User: The target is a DUF5753 domain-containing protein.

Target sequence: MRTGADRSAELLEVFRLRSEERLRKECTHEVTAAHDAAPSGPHDDRTQRVLRALRSLPVSGKHIIFSEGPDGPWRVSKIALGMPGNLLLTEQSFGDYEDAMRYIFTARVAALQQN

Starting minibinder: GVVPYPPAGAPLIQILERVVGMNVIVIYKSPKGQAEFLRKFLSKRKLRRLVRALRRARREFIRALRREPTPELRQAIRELQELIDELERVIRRM

Structure prediction before any mutation:
């Protein structure tokens, strides 16, 4: 049996899938190169839109940067939601914060394209 | 390894990422260290925007606590206030 809530959930899923498809198409070599050259910016409008969209992806399983101190090292981790929530640390660690940013961008794009 | 993140966890990560405007920045257990890190990368204007966003989130948690008191909400409110205080201290030095 279908309800109004079931129809609303179906419409939200279609919108989400179309939004992800558009984001996949915008993750071009040009955007990747612009980010790799200057992860902190400045960036053109297309690159800024892609970065904003990647930041808005759901937090479950999302790659983030972790450090015990303000000067690094910058370790890649993944968010595990729960009570308590946890960061799952990976083997990837960087001395330069911008290298960690480059890795996170690639990891987020790869995760998006595997769907 | 596995590292627990603070009770304000996922909402705090989302706020930091939105305001920083790039990737999620370092989560570690020191509000002072977090504020000092953010000072290195954010303008005074962006730090003020972050403080405003954190204050809004804190008010929402206080509202939620009044309806359903939990230790997790109390801790999240304390963590947000500590970070706000450290950020305001950093902003004053700029």
């Amino acid at each position: 049996m279908r309800t109004g809530a079931d129809r609303s959930a179906e419409l939200l899923e279609v919108f989400r899938l179309r939004s992800e498809e558009r984001l996949r198409k915008e993750c071009t070599h040009e955007v990747t190169a612009a980010h790799d050259a200057a992860p902190s910016g400045p960036h053109d409008d297309r690159t800024q839109r892609v970065l904003r969209a990647l930041r808005s992806l759901p937090v479950s399983g999302k790659h983030i940067i972790f450090s015990e101190g303000p000067d690094g090292p910058w370790r890649v981790s993944k968010i595990a939601l729960g009570m308590p929530g946890n960061l799952l640390l990976t083997e990837q660690s960087f001395g330069d914060y911008e290298d960690a940013m480059r890795y996170i961008f690639t990891a987020r794009v790869a995760a998006l394209q595997q769907n | 390894g596995v590292v627990p993140y603070p009770p304000a966890g996922a909402p705090l990560i989302q706020i930091l990422e939105r305001v920083v405007g790039m990737n999620v920045i370092v989560i570690y257990k020191s509000p002072k260290g977090q504020a000092e890190f953010l000072r290195k990368f954010l303008s005074k204007r962006k730090l003020r925007r972050l403080v405003r966003a954190l204050r809004r989130a804190r008010r929402e948690f206080i509202r939620a606590l009044r309806r359903e008191p939990t230790p997790e909400l109390r801790q999240a409110i304390r963590e947000l206030q500590e970070l706000i205080d450290e950020l305001e201290r950093v902003i004053r030095r700029m």

All structures and binding effects discussed here are computed predictions, with no laboratory measurement behind them.

True or false: a candidate with Y5L, V24P and K40R binds about as well as the start.

Advisor: False; it is predicted to bind better and becomes the best design so far. In the binder's second helix, Lys40 only grazes target Pro70 and Asp71, whereas Arg40 hydrogen-bonds to the Pro70 backbone and forms a salt bridge with Asp71. Loop residue Pro24 still packs against target Ile64 and adds a backbone bond with Ile65. Leu5, in the first strand, keeps tyrosine's contacts. The new polar links may explain the gain, though no substitution is isolated.

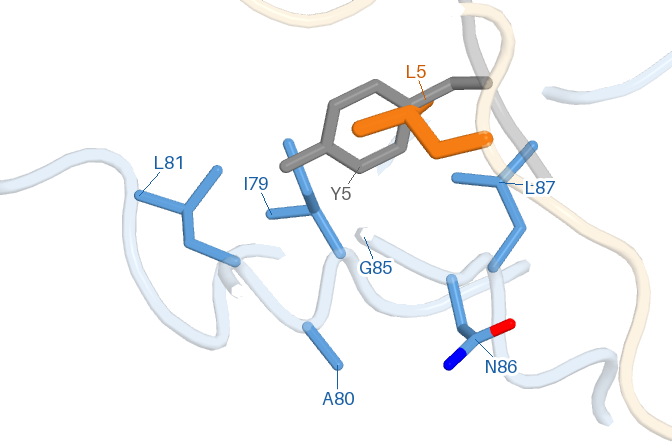
Y5L beside target Gly85, Asn86 and Leu87, with the old side chain gray, the new one orange and target residues blue. Only one of the repeated predictions is pictured each time, with dashes for its possible hydrogen bonds; only those that persist from model to model count as bonds in the text.

User: Do G21Y, Y28M and R40F make the binder stickier?

Advisor: No, far less sticky in the prediction, with no reliable bound arrangement. Phenylalanine cannot reproduce Arg40's salt bridge, methionine replaces a second-strand ring lying against target Phe66, and tyrosine adds bulk to a loop near target Arg55. Any of these could contribute.

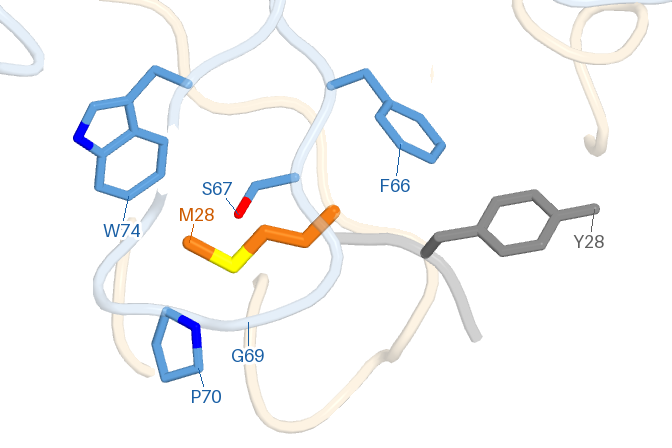
Y28M laid onto the earlier design's pose, near target Phe66, Ser67 and Pro70.

User: Are G1M, E17W and I27N a gain or a loss?

Advisor: A large predicted loss, and the binder's placement becomes uncertain. Glu17, in the first helix, forms salt bridges with target Lys62 and Arg108, which tryptophan cannot do. The candidate also enlarges terminal Gly1 beside target Leu89 and makes second-strand position 27 polar, so the cause is unresolved.

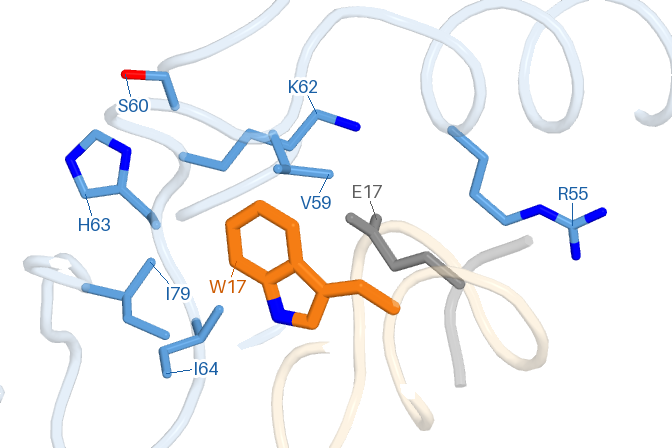
E17W near target Arg55, Lys62 and Ile64.

User: Assume V2S, P4K and N23S are introduced. Is binding predicted to drop?

Advisor: Yes, it is predicted to drop. First-strand Val2 rests on target Asn86 and Leu88, while the smaller, polar serine makes only glancing contact. Position 4 stays peripheral. Loop residue Ser23 gains a hydrogen bond to target Arg108 and packs against Arg55, but binder Glu17 loses its own packing there. The losses may outweigh the additions.

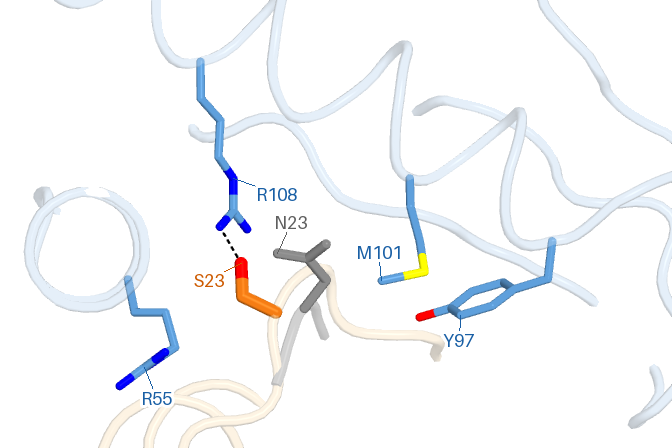
N23S near target Arg55, Met101 and Arg108.

User: Were the binder to carry I25A, how would it fare against the best design so far?

Advisor: Far better, by prediction, and the substitution is carried forward. Loop residue Ile25 packs against target Ile65, Trp74 and Tyr97; alanine trades that for a backbone hydrogen bond with Ile65. Binder Val26 now reaches target Trp74, while binder Glu17 and Arg18 add contacts with target Arg55 and Ser56. A smaller side chain probably lets the backbone settle against the target's strand, which can be worth more than hydrophobic bulk.

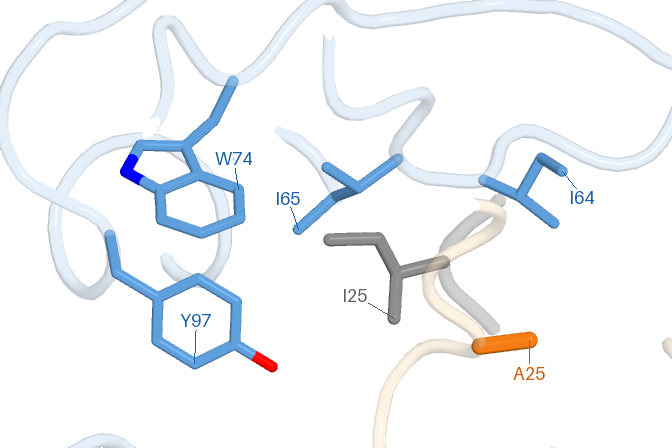
I25A beside target Ile65, Trp74 and Tyr97.

User: True or false: G1Y leaves binding about the same.

Advisor: False; predicted binding is far worse. At the binder's tip, tyrosine keeps the backbone bond with target Leu89 and adds packing against it. However, Phe37 in the binder's second helix loses contact with target Ser67 and Pro70, suggesting that the local addition disturbs the fit elsewhere.

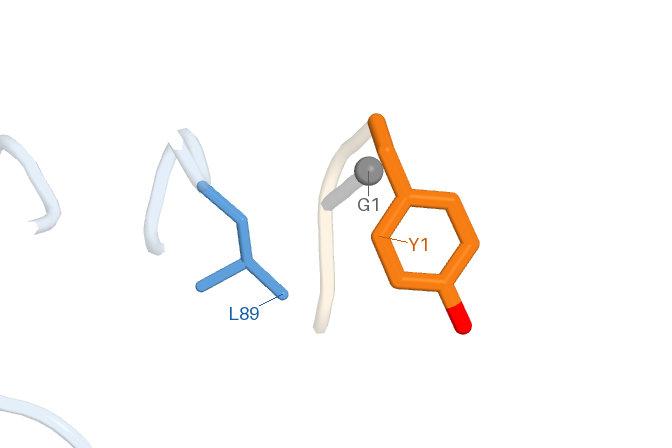
G1Y beside target Leu89.

User: Do V3I, N23D and R40K make it stickier?

Advisor: No, it is modelled as less sticky. First-strand Ile3 adds contact with target Leu87, and Asp23 forms salt bridges with target Arg55 and Arg108. Lys40 still pairs with target Asp71 but lacks arginine's bond to the Pro70 backbone, and binder Lys29, Phe37 and Phe41 each lose a packing partner. The extra charge pairs apparently do not compensate.

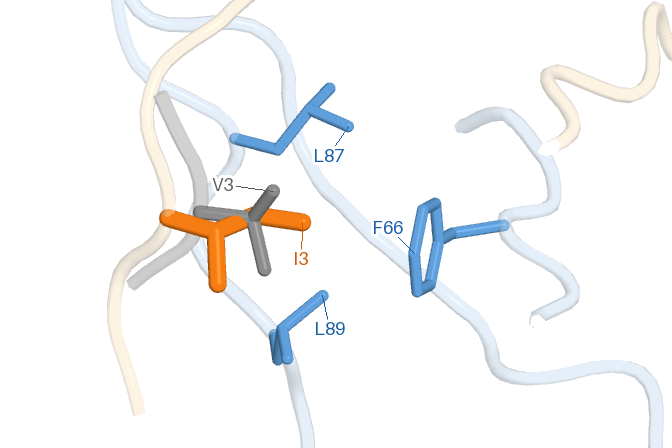
V3I among target Phe66, Leu87 and Leu89.

User: Is the candidate with V3A, E17L and Y28F a gain or a loss?

Advisor: A large loss, as computed. Leu17 touches target Lys62 but has no charge to sustain glutamate's salt bridges, and Ala3 no longer reaches target Phe66. Phe28 extends tyrosine's packing to target Ser67 and Trp74, seemingly too little to offset the rest.

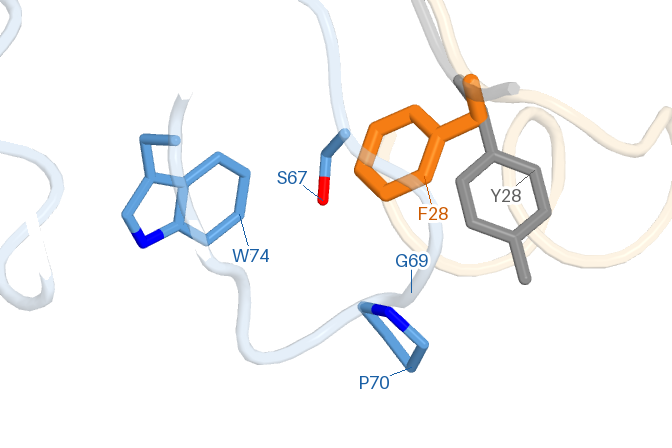
Y28F near target Ser67, Gly69, Pro70 and Trp74.

User: Assume V2Y, V3L and K29A go in. Is binding expected to fall?

Advisor: Yes, it is expected to fall. Tyr2 and Leu3 keep the valines' partners. In the loop after the second strand, Ala29 retains the backbone bond with target Ser67 but loses lysine's packing and hydrogen bond with Glu68. That may matter, as may binder Phe37 parting from target Ser67 and Pro70.

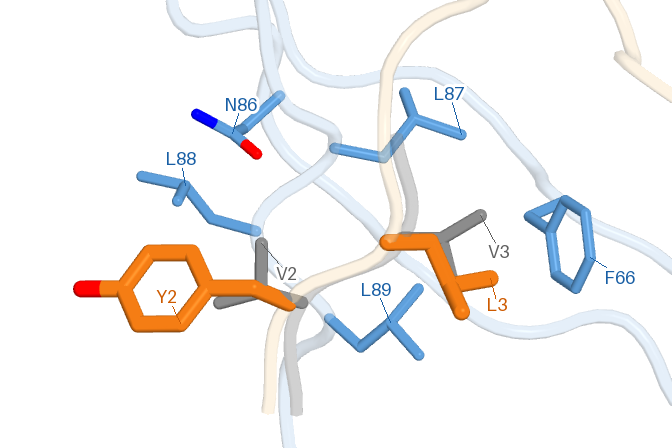
V3L and V2Y beside target Phe66, Asn86, Leu88 and Leu89.

User: How would the binder fare with V3W, N23V and R40Y?

Advisor: Far worse in the prediction, which yields no dependable complex. Tyrosine removes the charge facing target Asp71, tryptophan puts a large ring where valine meets target Phe66 and Leu89, and Val23 replaces a polar residue beside target Arg55. Their separate effects are unknown.

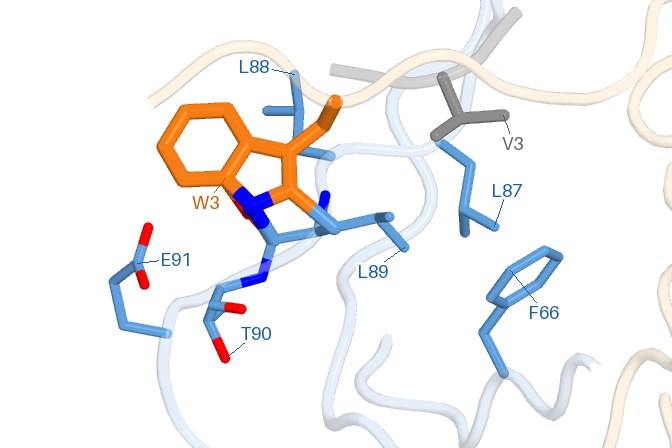
V3W near target Phe66, Leu87 and Leu89.

User: True or false: the Y28K candidate and the best design so far bind about equally.

Advisor: False; it is predicted to bind far worse and cannot be placed with confidence. Binder Tyr28 lies against Gly69 and Pro70 in a target loop. A flexible, charged lysine presumably suits that small, uncharged surface poorly, and here the loss traces to a single substitution.

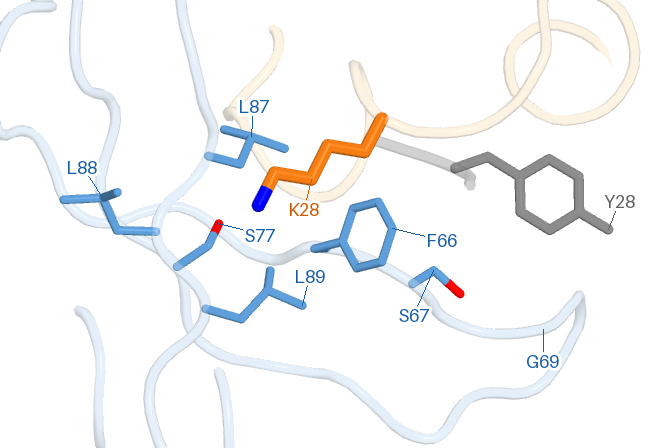
Y28K laid onto the earlier design's pose, near target Phe66, Ser67 and Gly69.

User: Do V3F, F37Y and R40E make the binder stickier?

Advisor: No, predicted binding is far weaker, with no trustworthy docking. Glu40 would put a negative charge near target Asp71, turning attraction into repulsion. Tyr37 adds a hydroxyl to a ring packed against target Pro70 and Trp74, and Phe3 adds first-strand bulk, so charge may not be the only cause.

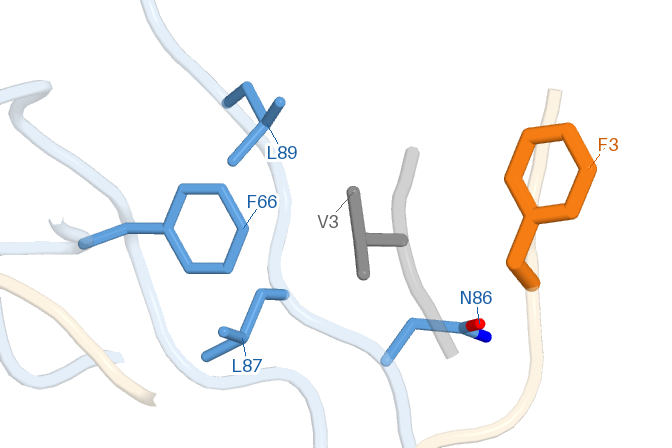
V3F laid onto the earlier design's pose, near target Phe66, Leu87 and Leu89.

User: Are P6G, Y28V and F41H a gain or a loss?

Advisor: A predicted gain, and all three are carried forward. Val28 keeps contact with target Gly69 but releases Pro70; His41, in the second helix, keeps target Tyr97 but releases Trp74. Loop position 6 has no lasting contact either way. Meanwhile, binder Asn23 gains a hydrogen bond to target Arg55, binder Ile27 reaches target Leu87, and binder Lys29 forms a salt bridge with target Glu68. Smaller side chains may let these residues seat better, though none earns individual credit.

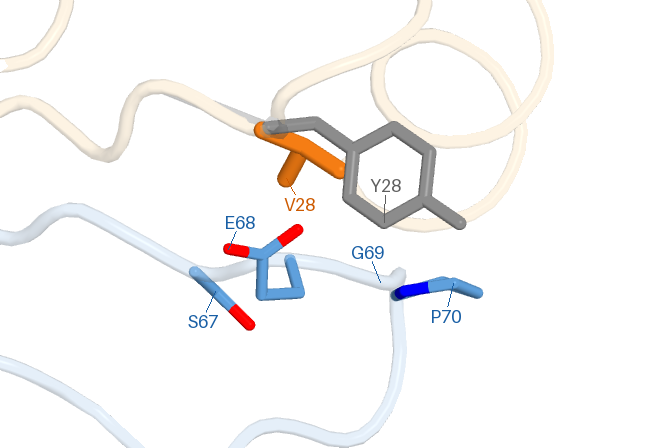
Y28V beside target Glu68, Gly69 and Pro70.

User: Assume E17K, R18A and E72K are introduced. Is binding predicted to drop?

Advisor: Yes, a steep drop is predicted. Lys17 bonds to the backbone of target Gly61 but forfeits the salt bridges with Lys62 and Arg108, bringing positive charge to a positive patch. Next to it, Ala18 loses arginine's bonds to the backbone of target Ser56 and Leu57. Fourth-helix position 72 loses only a faint touch on target Met83, so the first helix is the likelier cause.

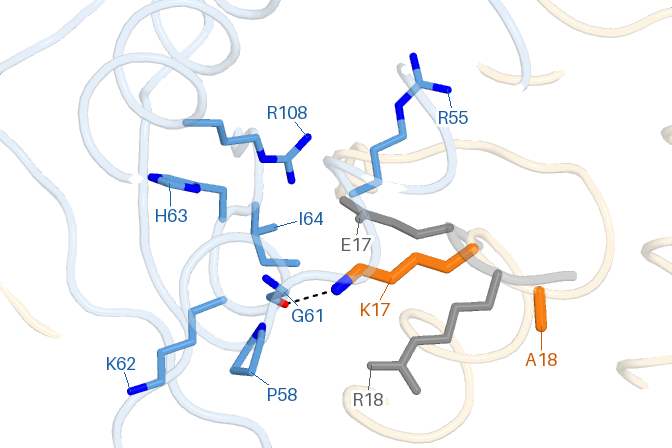
E17K and R18A near target Arg55, Gly61, Lys62 and Arg108.

User: Were it to carry V3I, Q14Y and V28Y, how would it compare?

Advisor: It is expected to bind worse. Ile3 keeps valine's partners, and first-helix Tyr14 rests on target Val59 as glutamine does. Tyr28 spreads across target Ser67 through Pro70, but binder Lys29 loses its salt bridge with target Glu68. The ring may gain contacts at its neighbor's expense.

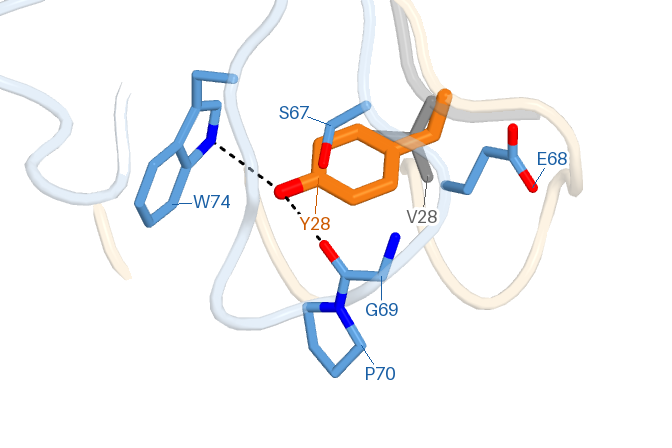
V28Y beside target Ser67, Glu68, Gly69 and Pro70.

User: True or false: R18Y, P24G and I27K leave binding about level.

Advisor: True, as predicted, so the best design so far stays. Tyr18 preserves the bonds to target Ser56 and Leu57. Gly24 gives up proline's packing on target Ile65, Met101 and Ile104 but bonds through its backbone to Tyr97. Lys27 loses target Ile64 while keeping backbone bonds with Ile65 and Ser67. The preserved hydrogen bonds may explain the tolerance.

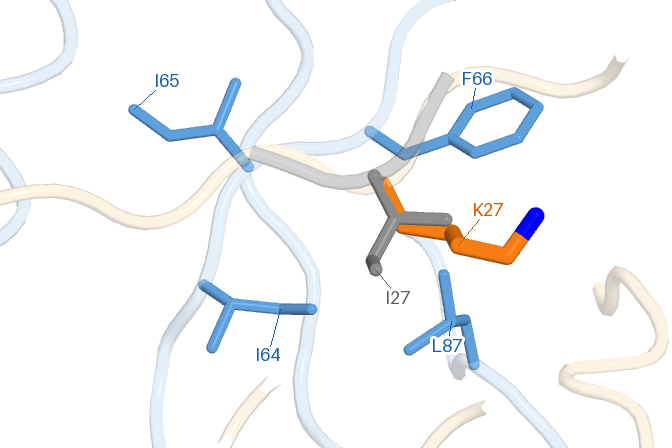
I27K near target Ile64, Ile65 and Leu87.

User: Does V3H make it stickier?

Advisor: No, it is modelled as about equally sticky and is not kept. Histidine retains valine's packing on target Phe66 and Leu89 and the backbone bond with Leu87, adding some packing there. This site seems to accept a modest polar ring without rewarding it.

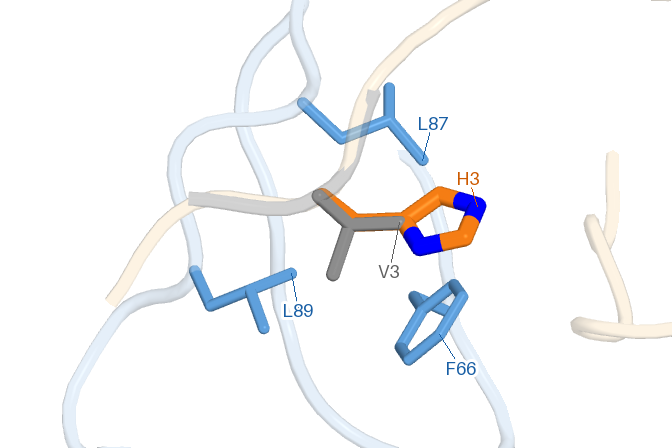
V3H among target Phe66, Leu87 and Leu89.

User: Is V2W a gain or a loss?

Advisor: Neither; the prediction is a wash, and Val2 stays. Both side chains lie against target Asn86 and Leu88. This strand position appears to have room for a large ring but offers it no new partner.

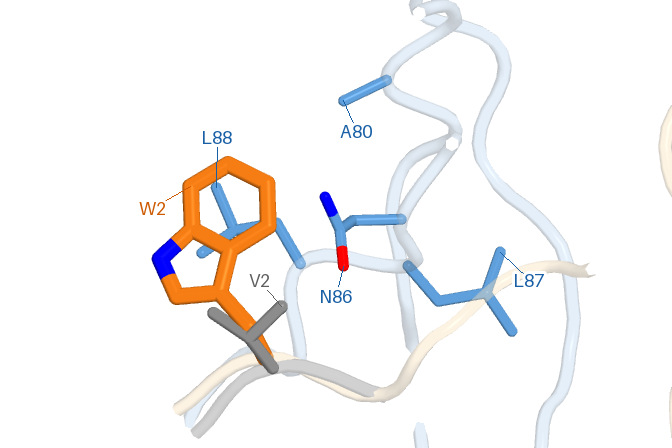
V2W beside target Asn86 and Leu88.

User: Assume E17Y, G33W and R40F go in. Is binding predicted to drop?

Advisor: Yes, it is predicted to drop sharply. Tyr17 touches target Lys62 without glutamate's salt bridges, Phe40 loses target Pro70 and Asp71, and binder Arg18 loses its bonds to target Ser56 and Leu57. Second-helix Trp33 packs against target Pro70, which glycine only brushes, but that apparently cannot replace the polar network.

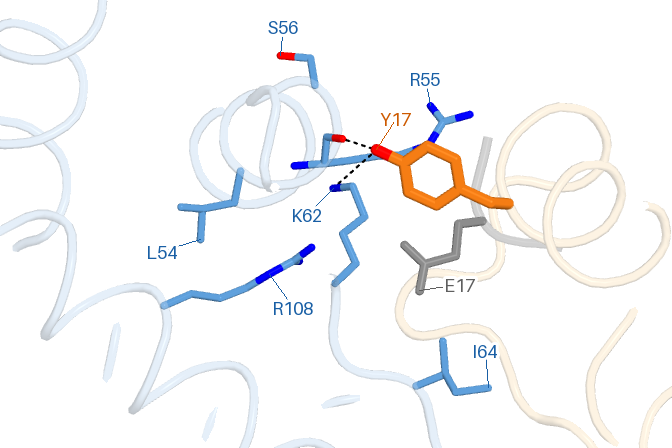
E17Y near target Arg55, Lys62 and Arg108.

User: Which design is best overall, and what does this target want?

Advisor: The design with Y5L, P6G, V24P, I25A, Y28V, K40R and F41H, which is predicted to bind far better than the start, with a confidently modelled interface.

Its sequence: GVVPLGPAGAPLIQILERVVGMNPAVIVKSPKGQAEFLRRHLSKRKLRRLVRALRRARREFIRALRREPTPELRQAIRELQELIDELERVIRRM

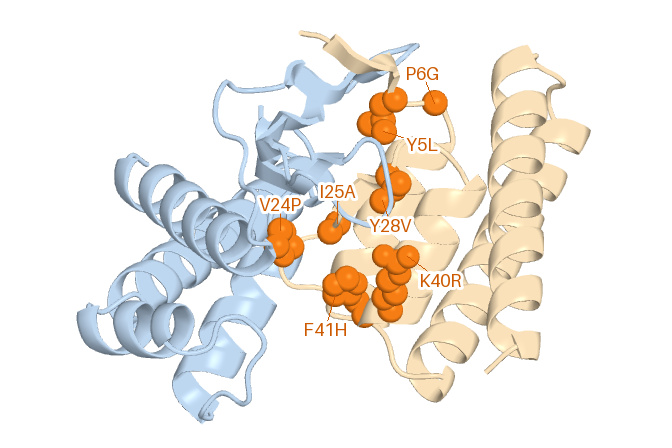
The whole final complex, with the target pale blue, the binder pale orange and side chains that differ from the start as orange spheres.

The predictions favor backbone pairing along two target strands: binder positions 1, 3 and 5 with target Leu89, Leu87 and Gly85, and binder positions 25, 27 and 29 with target Ile65 and Ser67. Small residues seem to serve that fit, most clearly alanine over isoleucine at 25 and glycine over tyrosine at 1. Valine suffices at 2 and 3, although tryptophan and histidine, respectively, are tolerated. Valine also suits 28, where lysine should be avoided. Binder Pro24, Val26 and Phe37 cover the target's hydrophobic surface around Ile65, Trp74 and Tyr97.

Around these strands, the predictions favor complementary charges: glutamate at 17 for target Lys62 and Arg108, lysine at 29 for target Glu68, and arginine at 40 for target Asp71. Every candidate replacing one of these fares worse, though always alongside other substitutions. The predictions argue against trading those charges for aromatic bulk, or adding local contacts that cost the binder its fit elsewhere.